Shaping a nanobody against a bacterial CYTH domain-containing protein

The starting design is a 123-residue nanobody with no reliably predicted position on its target, a CYTH domain-containing protein from bacteria. All structures and binding outcomes here come from a prediction model, not from measurement.

Target: MAQEIERKFLINKKEWQNVEKSQGNLYRQGYLLTDPNKTIRVRQTTEKAFLTIKGLSIGATRPEYEYEIPMEDAKELLDNFSVSELSKIRYEIVYENKIWEVDEFLGDNTGLIVAEIELESEDETFNIPSWIDVEVTGEDKYYNSNLTIEPYKNWRNK

Starting nanobody: EVQLVESGGGLVQPGGSLRLSCAASGFTLDSDTRIGWVRRAPGKGEELVARLYIKYGITYYADSVKGRFTISADISKNTAYLQMNSLRVEDTAVYYCARLERLDIFEYRVDIWGQGTLVTVSS

Residues are numbered sequentially along each chain, not by an antibody scheme. Each trial mutates the current lead, the best nanobody so far, and is compared with it.

Trial 1, E107K in CDR3, is predicted to destabilize the complex. It reverses a negative charge, but neither version settles into a dependable pose, so contacts cannot explain the result.

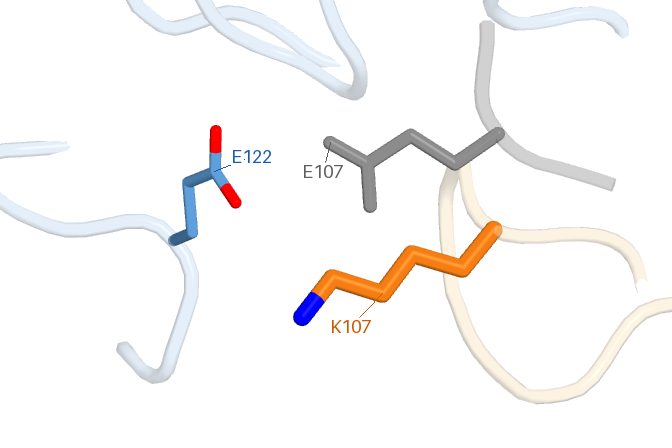
E107K near target E122, with the old binder laid onto the new pose, the old side chain gray, the new one orange and the target blue. Here and below, any dashes link polar atoms that lie close in one sampled model; the discussion ignores those that don't recur across predictions.

In trial 2, D104W gives weaker predicted binding. A small CDR3 acid becomes a bulky aromatic, and the placement remains too uncertain to interpret.

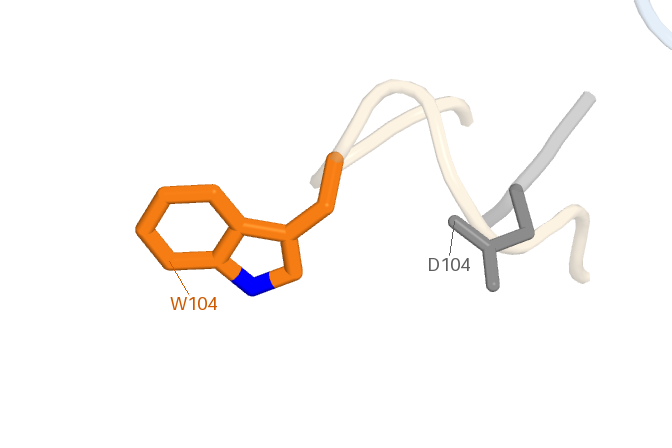
D104W, with the old binder laid onto the new pose and no target residue close enough to draw.

Trial 3, E107M+R109D, also weakens predicted binding. One CDR3 charge is removed and another reversed, without a clear pose emerging. The starting design remains the current lead.

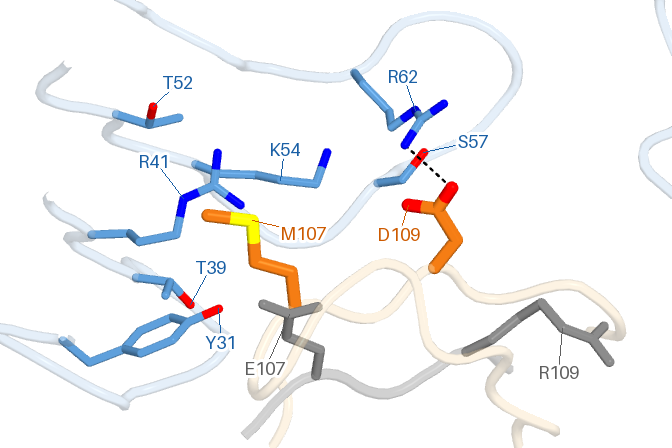
E107M+R109D among target residues including Y31, T39, K54 and S57.

Trial 4, I105G, is predicted to stabilize the complex greatly. The nanobody now takes a defined position, with the backbone of G105 in CDR3 hydrogen bonding to S145 in a target helix. Removing the branched side chain may let the loop approach the helix, or glycine may permit a bend that isoleucine resists. I105G is carried forward.

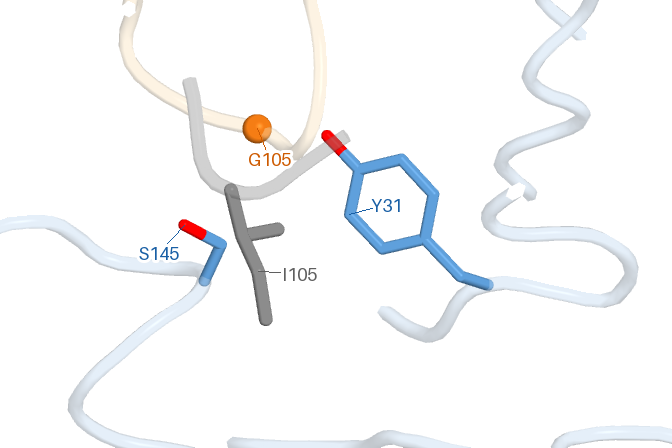
I105G beside target Y31 and S145, with the old binder laid onto the new pose.

With F106W+R109S in trial 5, predicted binding is much weaker. In CDR3, F106 rests against target Y31, T34, S145 and I149. The larger tryptophan leaves target S145 and hydrogen bonds to target S84. Serine at 109 still touches target S57 and relieves a like-charge pairing with target R62, but loses a hydrogen bond to the target's G59 backbone. Binder E107 gains a salt bridge to target R41, while the nanobody's salt bridge to target D140 and packing on target Y143 disappear. The loop may have shifted, though neither mutation can be blamed alone. Both are dropped.

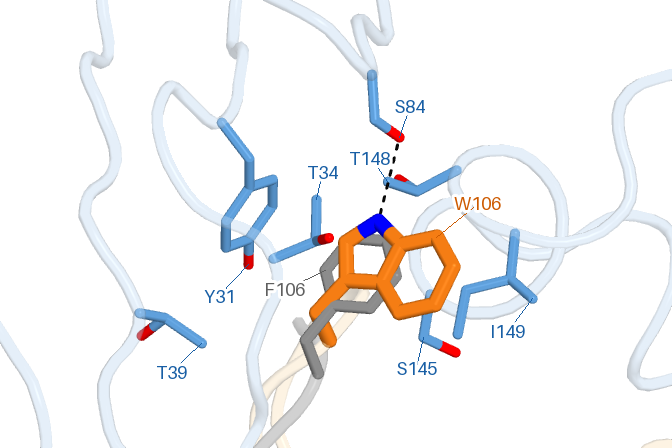
F106W among target residues including Y31, T34, S84, S145 and I149.

Trial 6, Y56H+I58T, strengthens predicted binding. Both CDR2 side chains become smaller and more polar, yet neither position touches the target consistently, before or after. Binder R109 even loses its hydrogen bond to the target's G59 backbone, so the contacts do not explain the gain. Both mutations join the current lead.

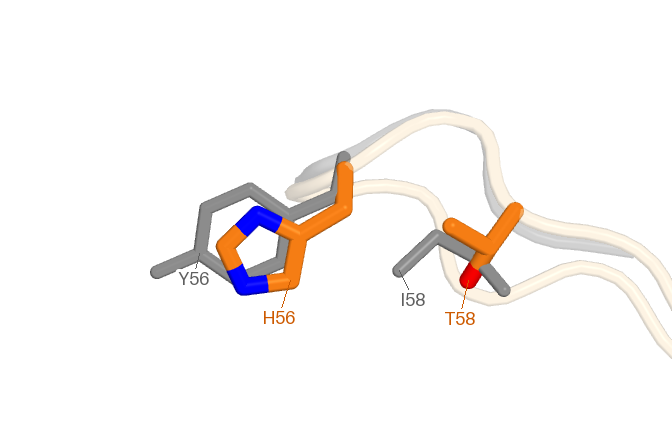
Y56H+I58T, with no target residue near enough to show.

In trial 7, R102K+G105S is predicted to destabilize the complex. In CDR3, lysine keeps arginine's packing on target Y143 but lacks its hydrogen bond to target S145. Serine adds packing and hydrogen bonds around target Y31, N144 and S145, while binder D104 and E107 lose hydrogen bonds to the target's N144 backbone and T39, respectively. The new contacts may come at the expense of better ones, and the pair is not kept.

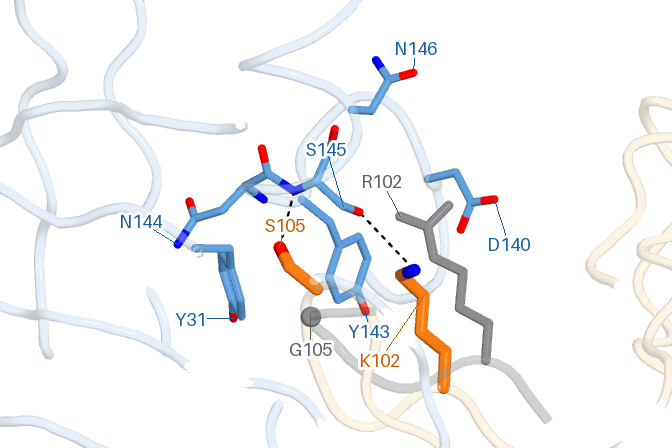
R102K+G105S with target residues including Y31, Y143, N144 and S145.

Predicted binding is weaker in trial 8, with R102W. Tryptophan still lies against target Y143, but the hydrogen bond to target S145 goes, as does the one from binder D104 to the target's N144 backbone. As with lysine, packing alone seems insufficient, suggesting that arginine's hydrogen-bonding tip matters. R102 stays.

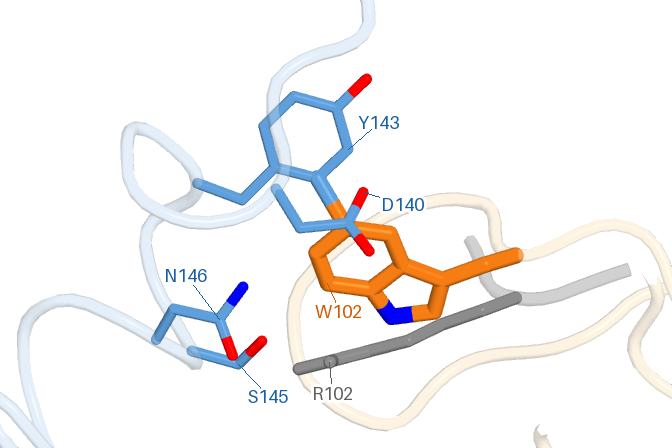
R102W beside target D140, Y143, S145 and N146.

Trial 9, G105P+V110I, weakens predicted binding. Isoleucine preserves valine's CDR3 contacts, packing on target L56 and I58 and pairing backbones with target S57. Proline reaches target T148 and I149 but loses glycine's hydrogen bond to target S145, and binder R34 loses its salt bridge to target D140. Proline's rigid ring and missing backbone NH make it the likelier cause, although this trial cannot separate the mutations. Neither is retained.

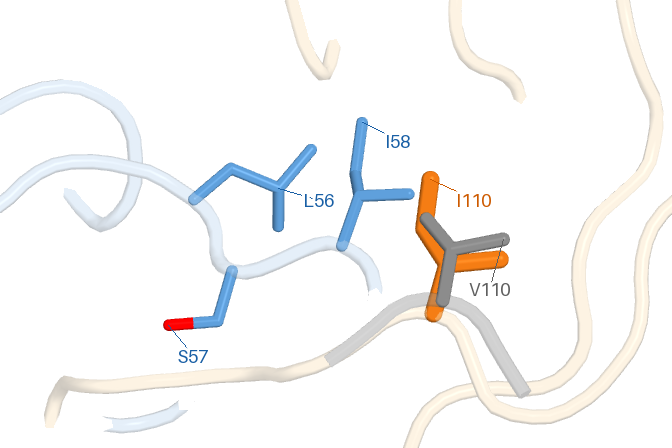
V110I against target L56, S57 and I58.

F106R+R109Y, in trial 10, is predicted to destabilize the complex severely. In the current lead, F106 sits against target Y31, T34 and S145, and R109 against target S57. The variant has no dependable pose. Putting a charge in place of the phenyl ring could disrupt that packing, but the tyrosine may contribute too. The current lead stands.

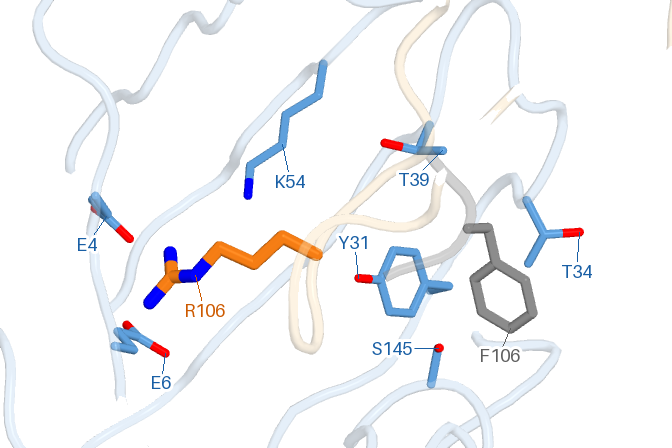
F106R, with the variant laid onto the earlier design's pose, near target residues including Y31, T34 and S145.

Trial 11, V110F, gives weaker predicted binding. Phenylalanine still meets target L56 and I58, but the backbone hydrogen bond with target S57 is lost, as is the packing of binder V38 on target L56. The bulky ring may hold the two backbones apart. It is set aside.

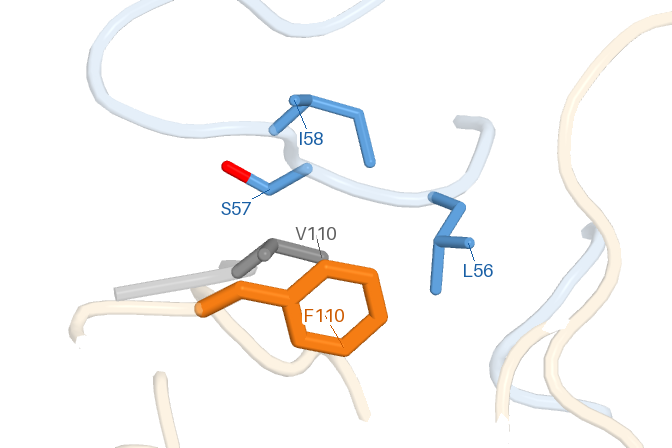
V110F against target L56, S57 and I58.

In trial 12, V110M is predicted to stabilize the complex. Methionine keeps the hydrophobic contact with target L56 and I58, and its backbone now hydrogen bonds with target G59 as well as S57. Binder R109 and W113 also settle against target G59. A flexible, unbranched side chain probably fills this space while letting the backbones pair closely. V110M enters the current lead.

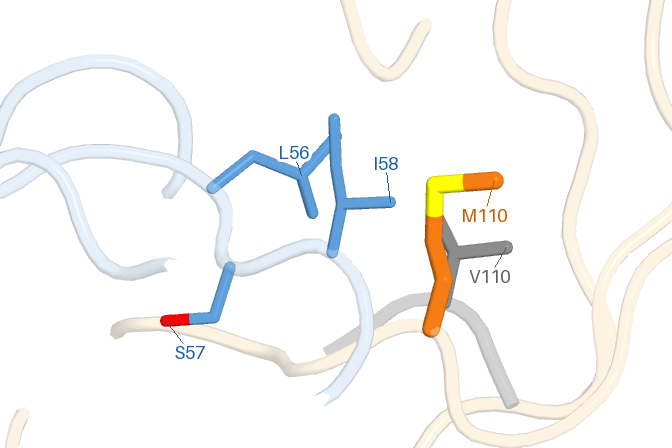
V110M against target L56, S57 and I58.

Trial 13, R34Y in CDR1, leaves predicted binding about the same. Arginine's salt bridge with target D140 gives way to a glancing contact. Either the bridge contributes little, or gains elsewhere, such as binder Y60 packing on target D35, offset its loss. R34 is kept.

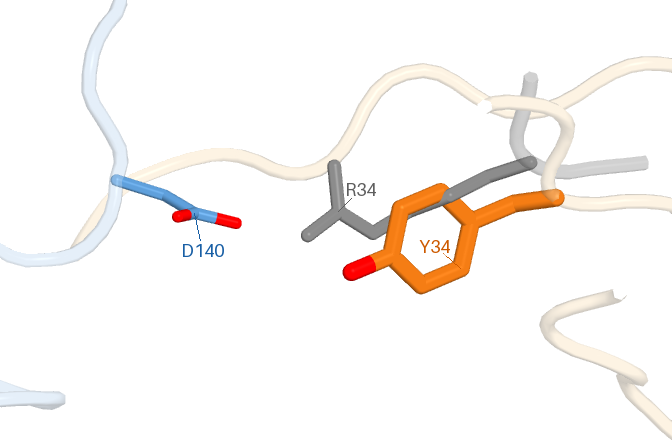
R34Y near target D140.

With G105P+M110V in trial 14, predicted binding is far weaker. Valine gives up the backbone bond with target G59, undoing the gain from methionine. Proline touches target Y31, S145, T148 and I149, but its backbone bonds to target Y31 instead of S145, and binder R102 and D104 come away from target Y143. Both mutations plausibly contribute, and both are discarded.

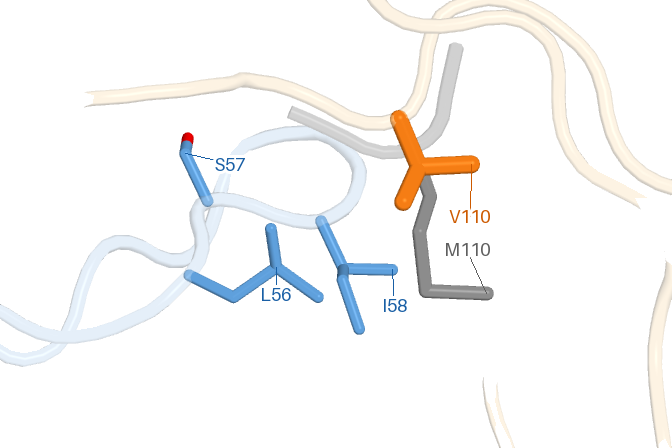
M110V against target L56, S57 and I58.

Trial 15, R34K, makes no appreciable difference to predicted binding. Lysine preserves the positive charge and the salt bridge to target D140. Together with the tyrosine result, this suggests a tolerant position. The current lead is unchanged.

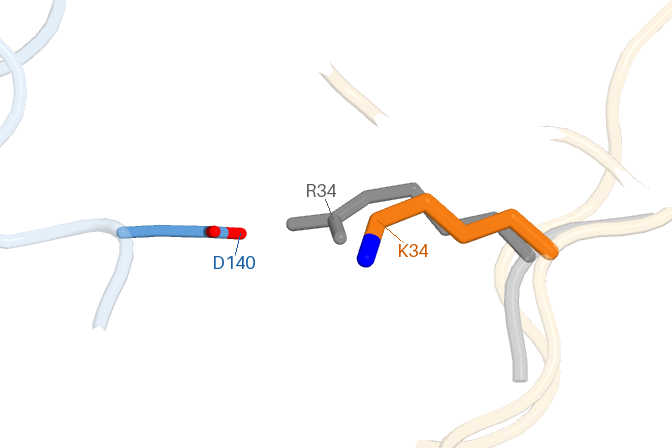
R34K near target D140.

The best design overall is Y56H+I58T+I105G+V110M. Its predicted binding is far stronger than the starting design's, although its interface is modelled with only moderate confidence.

Final nanobody: EVQLVESGGGLVQPGGSLRLSCAASGFTLDSDTRIGWVRRAPGKGEELVARLYIKHGTTYYADSVKGRFTISADISKNTAYLQMNSLRVEDTAVYYCARLERLDGFEYRMDIWGQGTLVTVSS

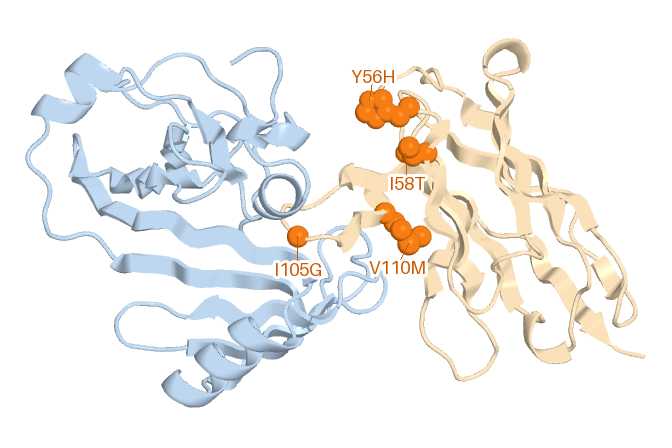
The whole final complex, with the target pale blue, the binder pale orange and the side chains that differ from the start as orange spheres.

The predictions favor a binder whose CDR3 makes close backbone contact with two parts of the target, the helix at N144 and S145 and the loop from L56 to G59. On the helix side, they favor glycine at binder position 105, with R102 and D104 supplying hydrogen bonds and packing on target Y143. Next come a phenyl ring at 106, against target Y31, T34, S145 and I149, and glutamate at 107, beside target T39 and K54. Along the target loop, binder Y108 and M110 provide backbone pairing, with a flexible hydrophobic side chain preferred at 110 and support from R109 and framework residues V38, E46 and W113. Binder L48 and Y60 hold target P36 and N37.

Binder position 34 accepts arginine, lysine or tyrosine, and H56 with T58 is favored for reasons the contacts leave open. The predictions disfavor tryptophan at 102 or 104, lysine at 107 and phenylalanine at 110. With less certainty, because they were tried only in pairs, they also argue against serine or proline at 105 and against replacing F106 and R109.